The target is integration host factor subunit beta.

Target sequence: MTKAELISEVARKTGLPRKDVGLVINAVLEALKEAFFRKERVELRGFGVFMTKTRKPRVGRNPRTKEEVRIPSRTVVVFKPSKVIKENL

Starting minibinder sequence: SSARVERQIRRARRLLGPDADRGELERLFRDPSIAIAALGTLAFIAVPGELSREMALRVFRKAARLAGREPTPEHVALFLRLYDRLIARLRRAQ

This is the structural model for those sequences.
């Protein structure tokens, strides 16, 4: 499902003009991205929770060359589905 | 006032209930960009999943800006009153 298809589906279900639905969907996606950049937890009750997890930097070694390798800190976005979703999969 | 505003009031009352204050809806929906942002954000909350109060306000502001209008403090206050009414209604229906 593409973003355009999602917008069309929501417009059909809500009766709102497709253009207006698109503006709101874009606003939601932008708000989510900004929350991720701030490492904020985002809960959508009935849907799930988005959060970030940051892994510590460390020094490892390439097992083939024996050279030290710097493994930098890394942040990922994680989604945990709500109970409603998990129980109906 | 306009046919647009009347149509948007009818849609808002489907989400908020028949006793939603007409004066507040008229004031909030007077500006077309604010009306699109407010009604759309409330509809999003009512169907796919409940946004927190803070997140709903962020979405409302972003949608209004995308539609061409920065919300005023009065717009924000009116929107948050409608948000609180919607949440109360959704939680009674459970």

Every structure and every statement about binding here comes from computation, not from experiment.

The first variant, p.Gly40Phe in the binder's third helix, is expected to reduce affinity sharply. Gly40 only grazes the target's Val24, and with phenylalanine there the model finds no reliable binding mode. Glycine often marks a spot where helices approach closely, so the ring probably has no room. The starting design remains the baseline.

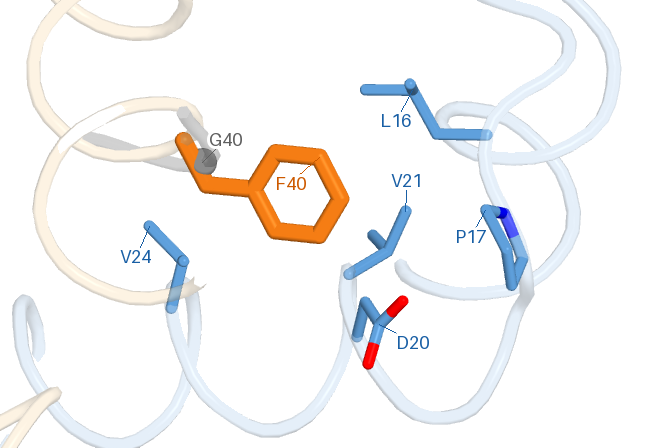
Binder mutation p.Gly40Phe near target Leu16, Asp20 and Val24, with the old side chain in gray, the new one in orange and target residues in blue. In every panel, a dashed line is a polar contact in that particular model; the text follows the consensus of the predictions, so the two can differ.

In the loop after that helix, p.Glu50Tyr is expected to reduce affinity. Glu50 lies against the target's Arg45, forming a salt bridge and a backbone-to-backbone hydrogen bond with it. Tyrosine keeps only the packing, and the binder's Leu51 also loses its hold on target Leu44. A neutral ring seems a poor substitute for a carboxylate beside this arginine.

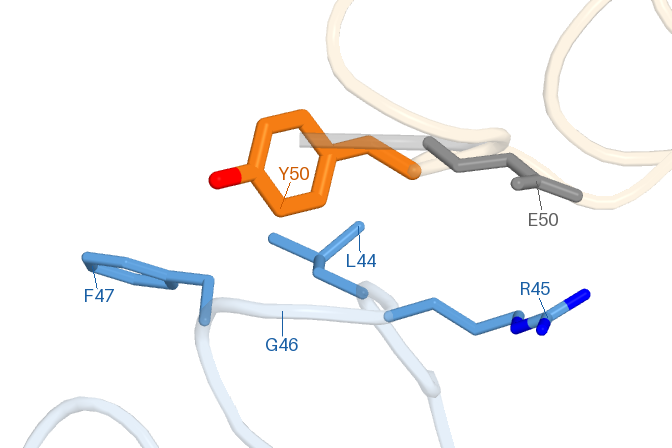
Binder mutation p.Glu50Tyr with target Leu44, Arg45 and Phe47.

Lower affinity is predicted for p.Arg58Gly, in the fourth helix. Arg58 forms a salt bridge with target Glu40 while sitting near the like-charged target Arg38. Glycine makes no stable contact, which suggests that the attraction is worth more than the repulsion costs. Glycine also tends to loosen a helix.

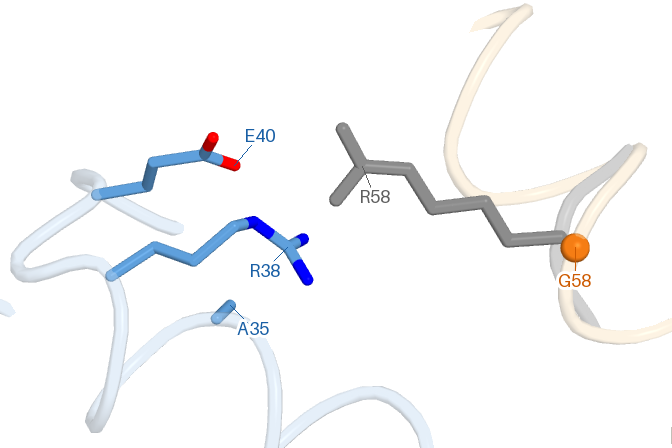
Binder mutation p.Arg58Gly with target Ala35, Arg38 and Glu40.

Combining p.Met55Leu, p.Arg58Glu and p.Val59Tyr, all in the fourth helix, is expected to reduce affinity greatly. In the baseline, Met55 rests on target Ala31, Arg58 pairs with target Glu40 and Val59 covers target Val28. The variant cannot be placed with confidence. Charge reversal and a bulky tyrosine are both plausible causes, but their effects cannot be separated.

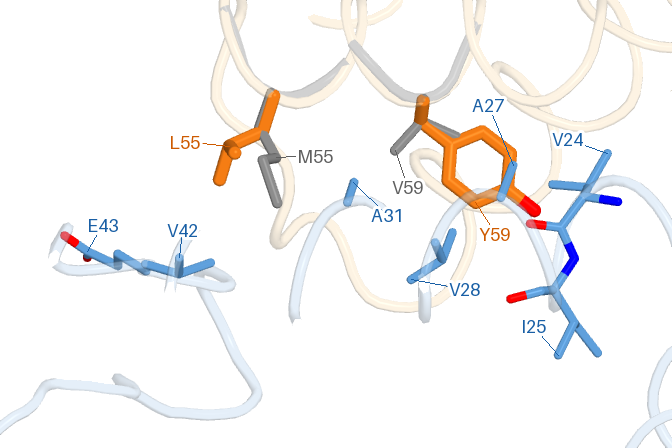
Binder mutations p.Val59Tyr and p.Met55Leu, overlaid on the baseline pose, with target Val28, Ala31 and Val42.

A variant carrying p.Ile36Leu, p.Glu50Phe and p.Arg91Gln is also predicted to bind far more weakly. Originally Ile36, in the third helix, leans on target Asp20, Glu50 pairs with target Arg45, and Arg91, in the fifth helix, lies close to that same positive charge. No dependable complex emerges. Losing the Glu50 carboxylate may contribute, as it appears to with tyrosine.

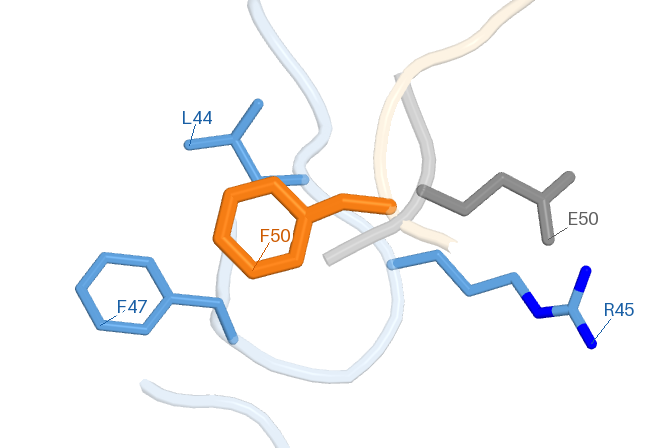
Binder mutation p.Glu50Phe with target Leu44, Arg45 and Phe47.

With p.Leu66Gln, in the fourth helix, affinity is expected to stay about the same. Leucine packs against target Asn26 and Ala27, whereas glutamine retains only Ala27. The position evidently does not need a hydrophobic side chain, but the baseline is unchanged.

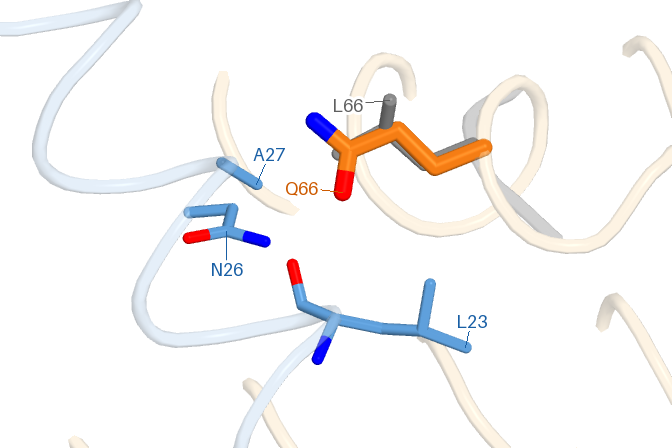
Binder mutation p.Leu66Gln with target Leu23, Asn26 and Ala27.

Together, p.Leu51Val and p.Arg58Lys are expected to reduce affinity severely. The loop residue Leu51 packs against target Leu44 and Arg58 reaches target Glu40 in the baseline, but the variant has no trustworthy pose. Both substitutions preserve chemical class while shortening the side chain, so reach may matter at either site.

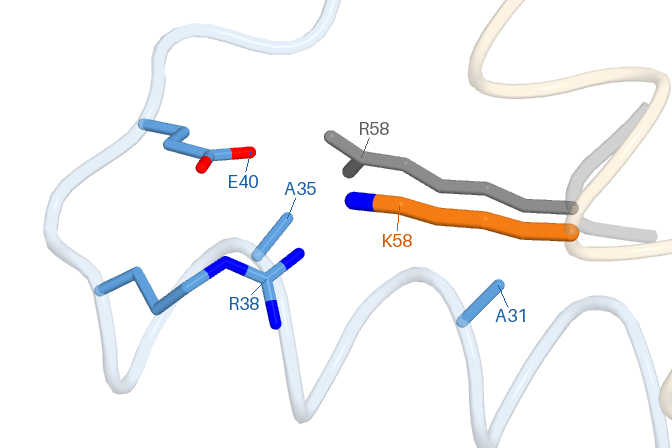
Binder mutation p.Arg58Lys with target Ala35, Arg38 and Glu40.

The pair p.Phe44Met and p.Leu66Asn is expected to enhance affinity. In the third helix, Phe44 contacts target Val28, while its replacement contacts target Ile25. Asn66 gives up leucine's packing and only brushes target Leu23, Asn26, Ala27 and Glu30. Elsewhere, binder Gly49 gains a backbone hydrogen bond with target Arg45, and binder Leu51 slips off target Leu44. Flexible methionine may fit the hydrophobic surface better, though this variant alone cannot assign the credit. Both mutations enter the baseline.

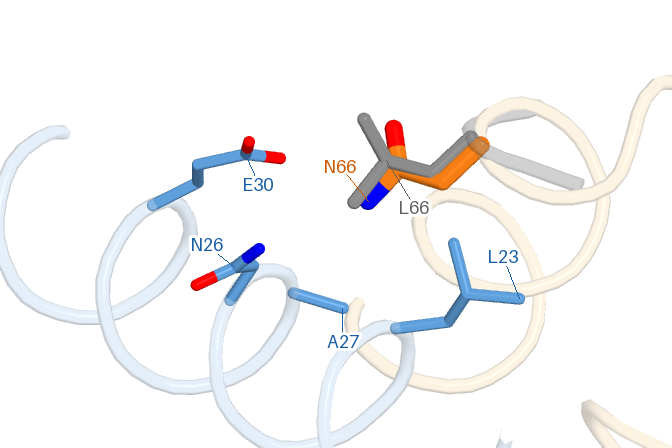
Binder mutation p.Leu66Asn with target Leu23, Asn26, Ala27 and Glu30.

On this background, p.Arg58Met is expected to reduce affinity. Methionine packs against target Ala31 and removes the repulsion from target Arg38, but it forfeits the salt bridge to target Glu40. Since it fares poorly despite being long and helix-friendly, the lost charge pair is the likeliest cost it shares with glycine.

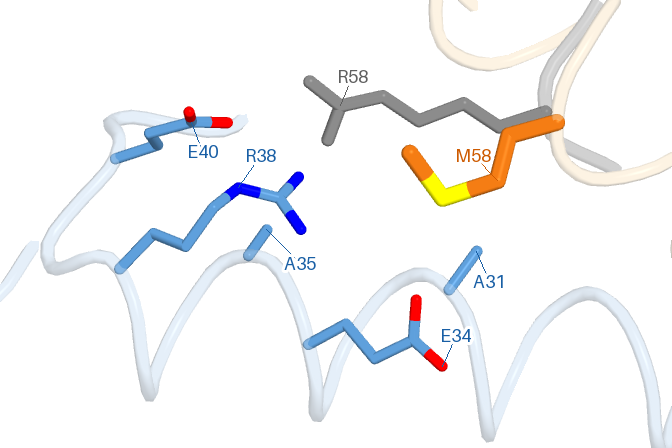
Binder mutation p.Arg58Met with target Ala31, Arg38 and Glu40.

A large drop in predicted affinity follows p.Gly49Glu with p.Lys62Pro. Gly49, in the loop, provides a backbone hydrogen bond to target Arg45. Lys62, in the fourth helix, lies across target Ala27, Glu30 and Ala31 and forms a salt bridge with target Glu34. The mutated binder has no convincing placement. Proline can break a helix, and replacing glycine restricts a loop, so either could be responsible.

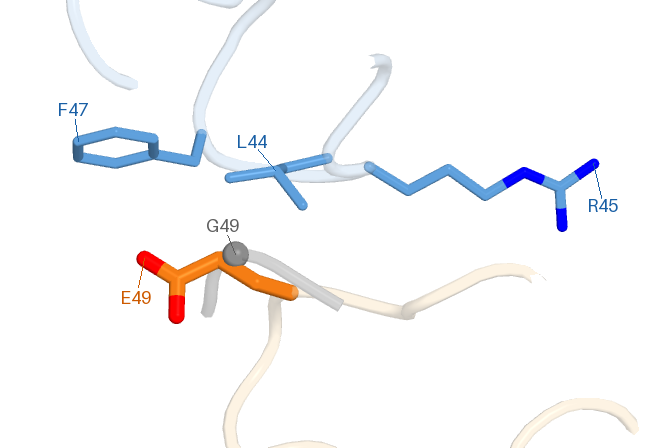
Binder mutation p.Gly49Glu with target Leu44, Arg45 and Phe47.

The loop mutation p.Leu51Met is expected to enhance affinity, and it joins the baseline. Leucine by now makes only marginal contact with target Leu44. Methionine lightly touches both that residue and target Val28, and Arg11, in the binder's first helix, gains packing against target Gly15. A longer, unbranched chain may span this hydrophobic space better, although such light contacts explain the gain only in part.

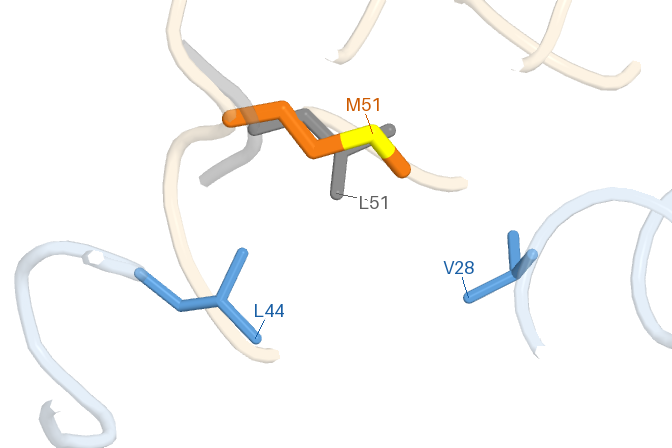
Binder mutation p.Leu51Met with target Val28 and Leu44.

Restoring the original residue with p.Met44Phe is expected to reduce affinity strongly. In the current baseline, Met44 packs against target Val10 and Val24, and phenylalanine exchanges these for target Val28. This variant isolates position 44 and shows that methionine is favored in this background, probably because it can bend between the target's helices where a rigid ring cannot.

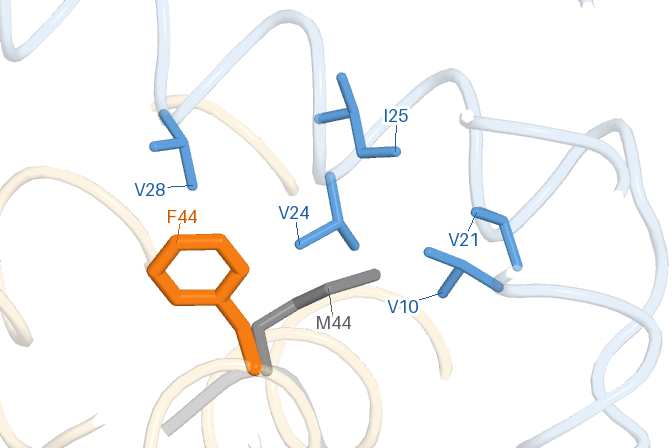
Binder mutation p.Met44Phe with target Val10, Val24, Ile25 and Val28.

For p.Ile36Asn, p.Val59Leu and p.Arg91Asp together, the prediction is much weaker affinity. The baseline has Ile36 against target Asp20, Val59 against target Val28 and Arg91 near target Arg45, while the variant yields no reliable complex. Aspartate might be thought to suit a neighboring arginine, but any benefit is hidden among changes that could disturb packing.

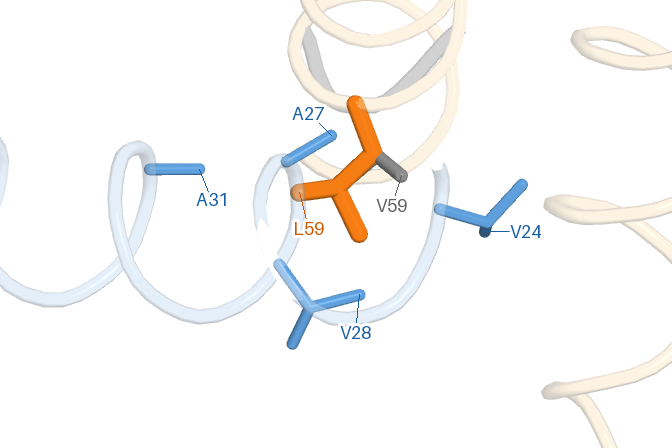
Binder mutation p.Val59Leu, overlaid on the baseline pose, with target Val24, Ala27, Val28 and Ala31.

The single mutation p.Lys62Gln is expected to reduce affinity. Glutamine still lies against target Ala27 and Glu30, but loses lysine's packing on target Ala31 and its salt bridge with target Glu34. This acidic stretch of the target helix appears to favor a long side chain with a positive tip.

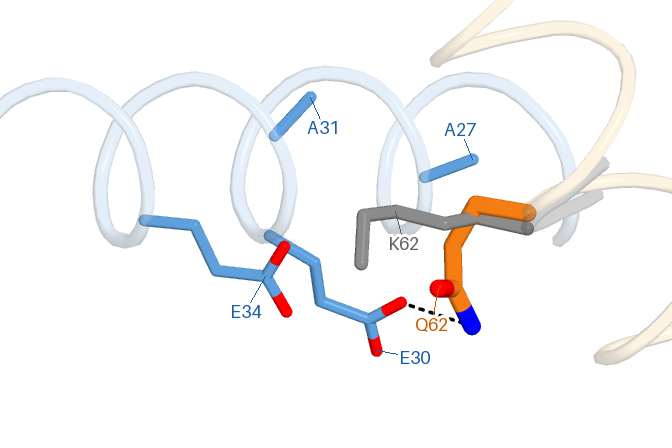
Binder mutation p.Lys62Gln with target Ala27, Glu30, Ala31 and Glu34.

Introducing p.Ile36Gln, p.Asn66Glu and p.Arg91Lys is expected to reduce affinity markedly. Gln36 keeps isoleucine's packing on target Asp20, hydrogen-bonds to it and also reaches target Leu23. Glu66 packs against Leu23 but loses the hydrogen bond that Asn66 now makes to its backbone, and Lys91 remains near target Arg45.

Elsewhere, binder Ala63 and Ala67 meet target Leu23, and binder Glu54 approaches the like-charged target Glu40. Binder Arg11 loses its hydrogen bond and packing with target Gly15, and binder Met44 loses target Val10. The binder seems to shift as a whole, showing that new local contacts can accompany a poorer overall fit.

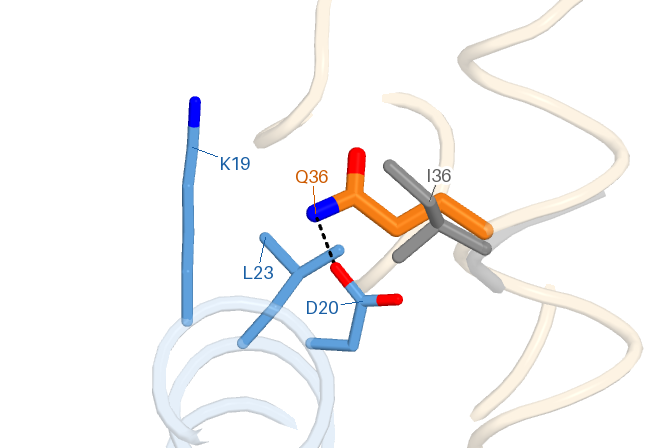
Binder mutation p.Ile36Gln with target Lys19, Asp20 and Leu23.

In the fourth helix, p.Ala63Phe is predicted to weaken binding drastically. Alanine's methyl group sits directly on target Val24, and with phenylalanine no credible pose is found. As at binder position 40, the space facing this valine appears too tight for a ring.

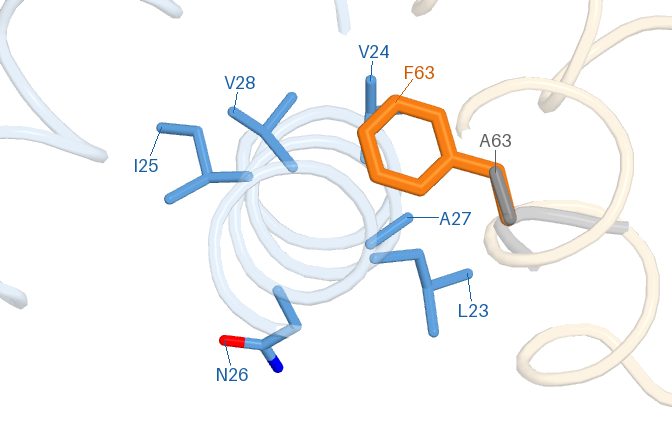
Binder mutation p.Ala63Phe, overlaid on the baseline pose, with target Leu23, Val24, Ala27 and Val28.

At the end of the third helix, p.Pro48Val is expected to enhance affinity and becomes part of the baseline. Proline packs against target Phe47, which valine only skims, so the contacts do not explain the gain. Removing proline's constraint may let the helix end and adjoining loop settle better.

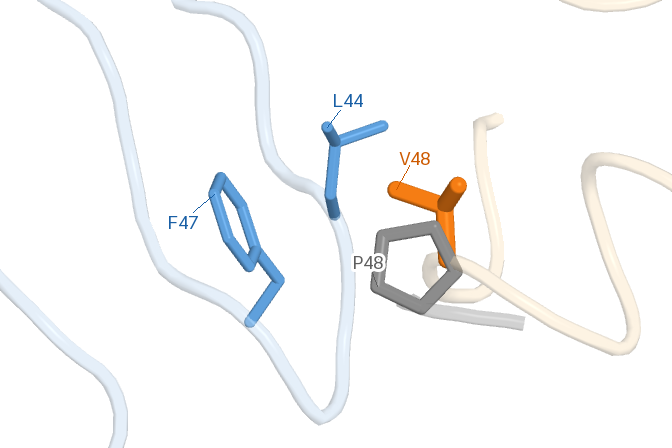
Binder mutation p.Pro48Val with target Leu44 and Phe47.

Affinity is expected to rise with p.Val48Ile, p.Val59Ile and p.Asn66Arg. Where Val48 skims target Phe47, Ile48 packs against target Leu44. Ile59 keeps valine's contact with target Val28. Arg66 trades the hydrogen bond to the backbone of target Leu23 for packing on target Asn26 and Ala27 and a salt bridge with target Glu30. Binder Lys62 also pairs with Glu30, while binder Ala43 loses contact with target Thr14. Fuller packing and better charge matching may both help, but no mutation is isolated. All three are carried forward.

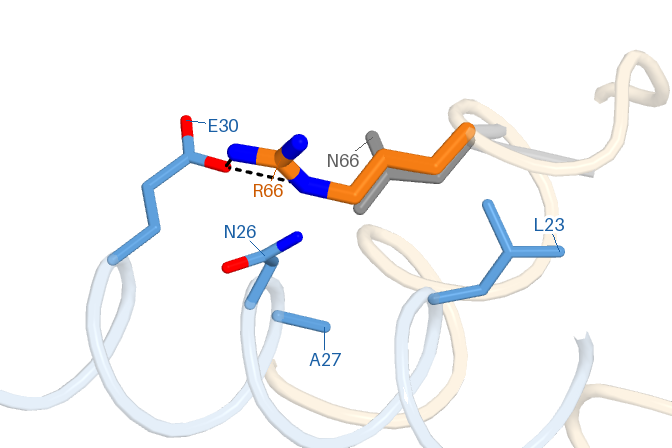
Binder mutation p.Asn66Arg with target Leu23, Asn26, Ala27 and Glu30.

The combination of p.Ile48Val, p.Glu50Arg and p.Met55His is expected to reduce affinity steeply. In the baseline, Ile48 contacts target Leu44, Glu50 pairs with target Arg45 and Met55 now rests on target Val42. The variant has no well-defined binding mode. Valine at 48 was tolerated earlier, so suspicion falls more on an arginine facing an arginine, or on polar histidine against a hydrophobic strand.

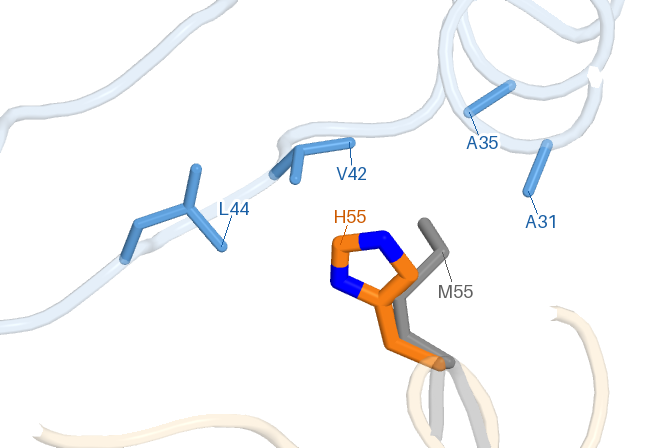
Binder mutation p.Met55His, overlaid on the baseline pose, with target Ala31, Val42 and Leu44.

The best design overall carries p.Phe44Met, p.Pro48Ile, p.Leu51Met, p.Val59Ile and p.Leu66Arg relative to the start. Its interface is modelled with confidence, and its predicted affinity is far higher.

Final minibinder sequence: SSARVERQIRRARRLLGPDADRGELERLFRDPSIAIAALGTLAMIAVIGEMSREMALRIFRKAARRAGREPTPEHVALFLRLYDRLIARLRRAQ

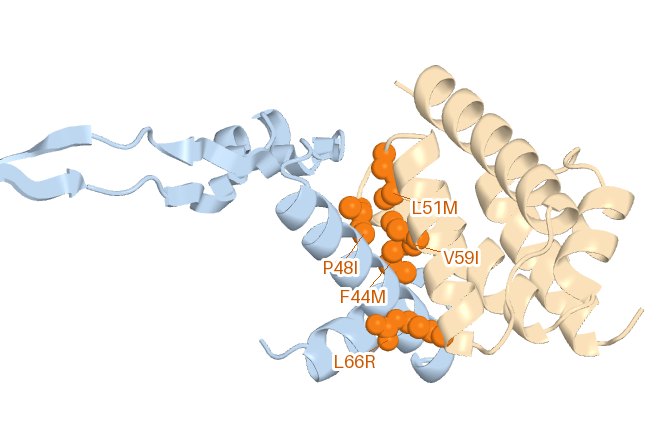
The whole final complex, with the target in pale blue, the binder in pale orange and side chains that differ from the start as orange spheres.

For this target, the predictions favor a hydrophobic center built from aliphatic and flexible side chains. Binder Met44 reaches target Val10, Val24 and Ile25, and binder Ile59 covers target Val28. On the target's strands, Leu44 is met by binder Ile48 and Met51, and Val42 by binder Met55. Binder positions 40 and 63, which face target Val24, are best kept small.

Around this center, the predictions favor complementary charges. Binder Glu50 pairs with target Arg45 through both side chain and backbone, Arg58 pairs with target Glu40, and Lys62 with target Glu30 and Glu34. Binder position 66 is more tolerant, with arginine adding a salt bridge to target Glu30. Binder Arg11, Ile36 and Leu39 hold the other edge at target Gly15, Asp20 and Leu16, although none is tested alone.

The predictions disfavor phenylalanine at binder positions 40, 44 and 63, proline at 48, and loss of charge at 50, 58 or 62. The like charges near binder Arg58 and Arg91 persist in the best design, and no variant that removes them is predicted to bind better.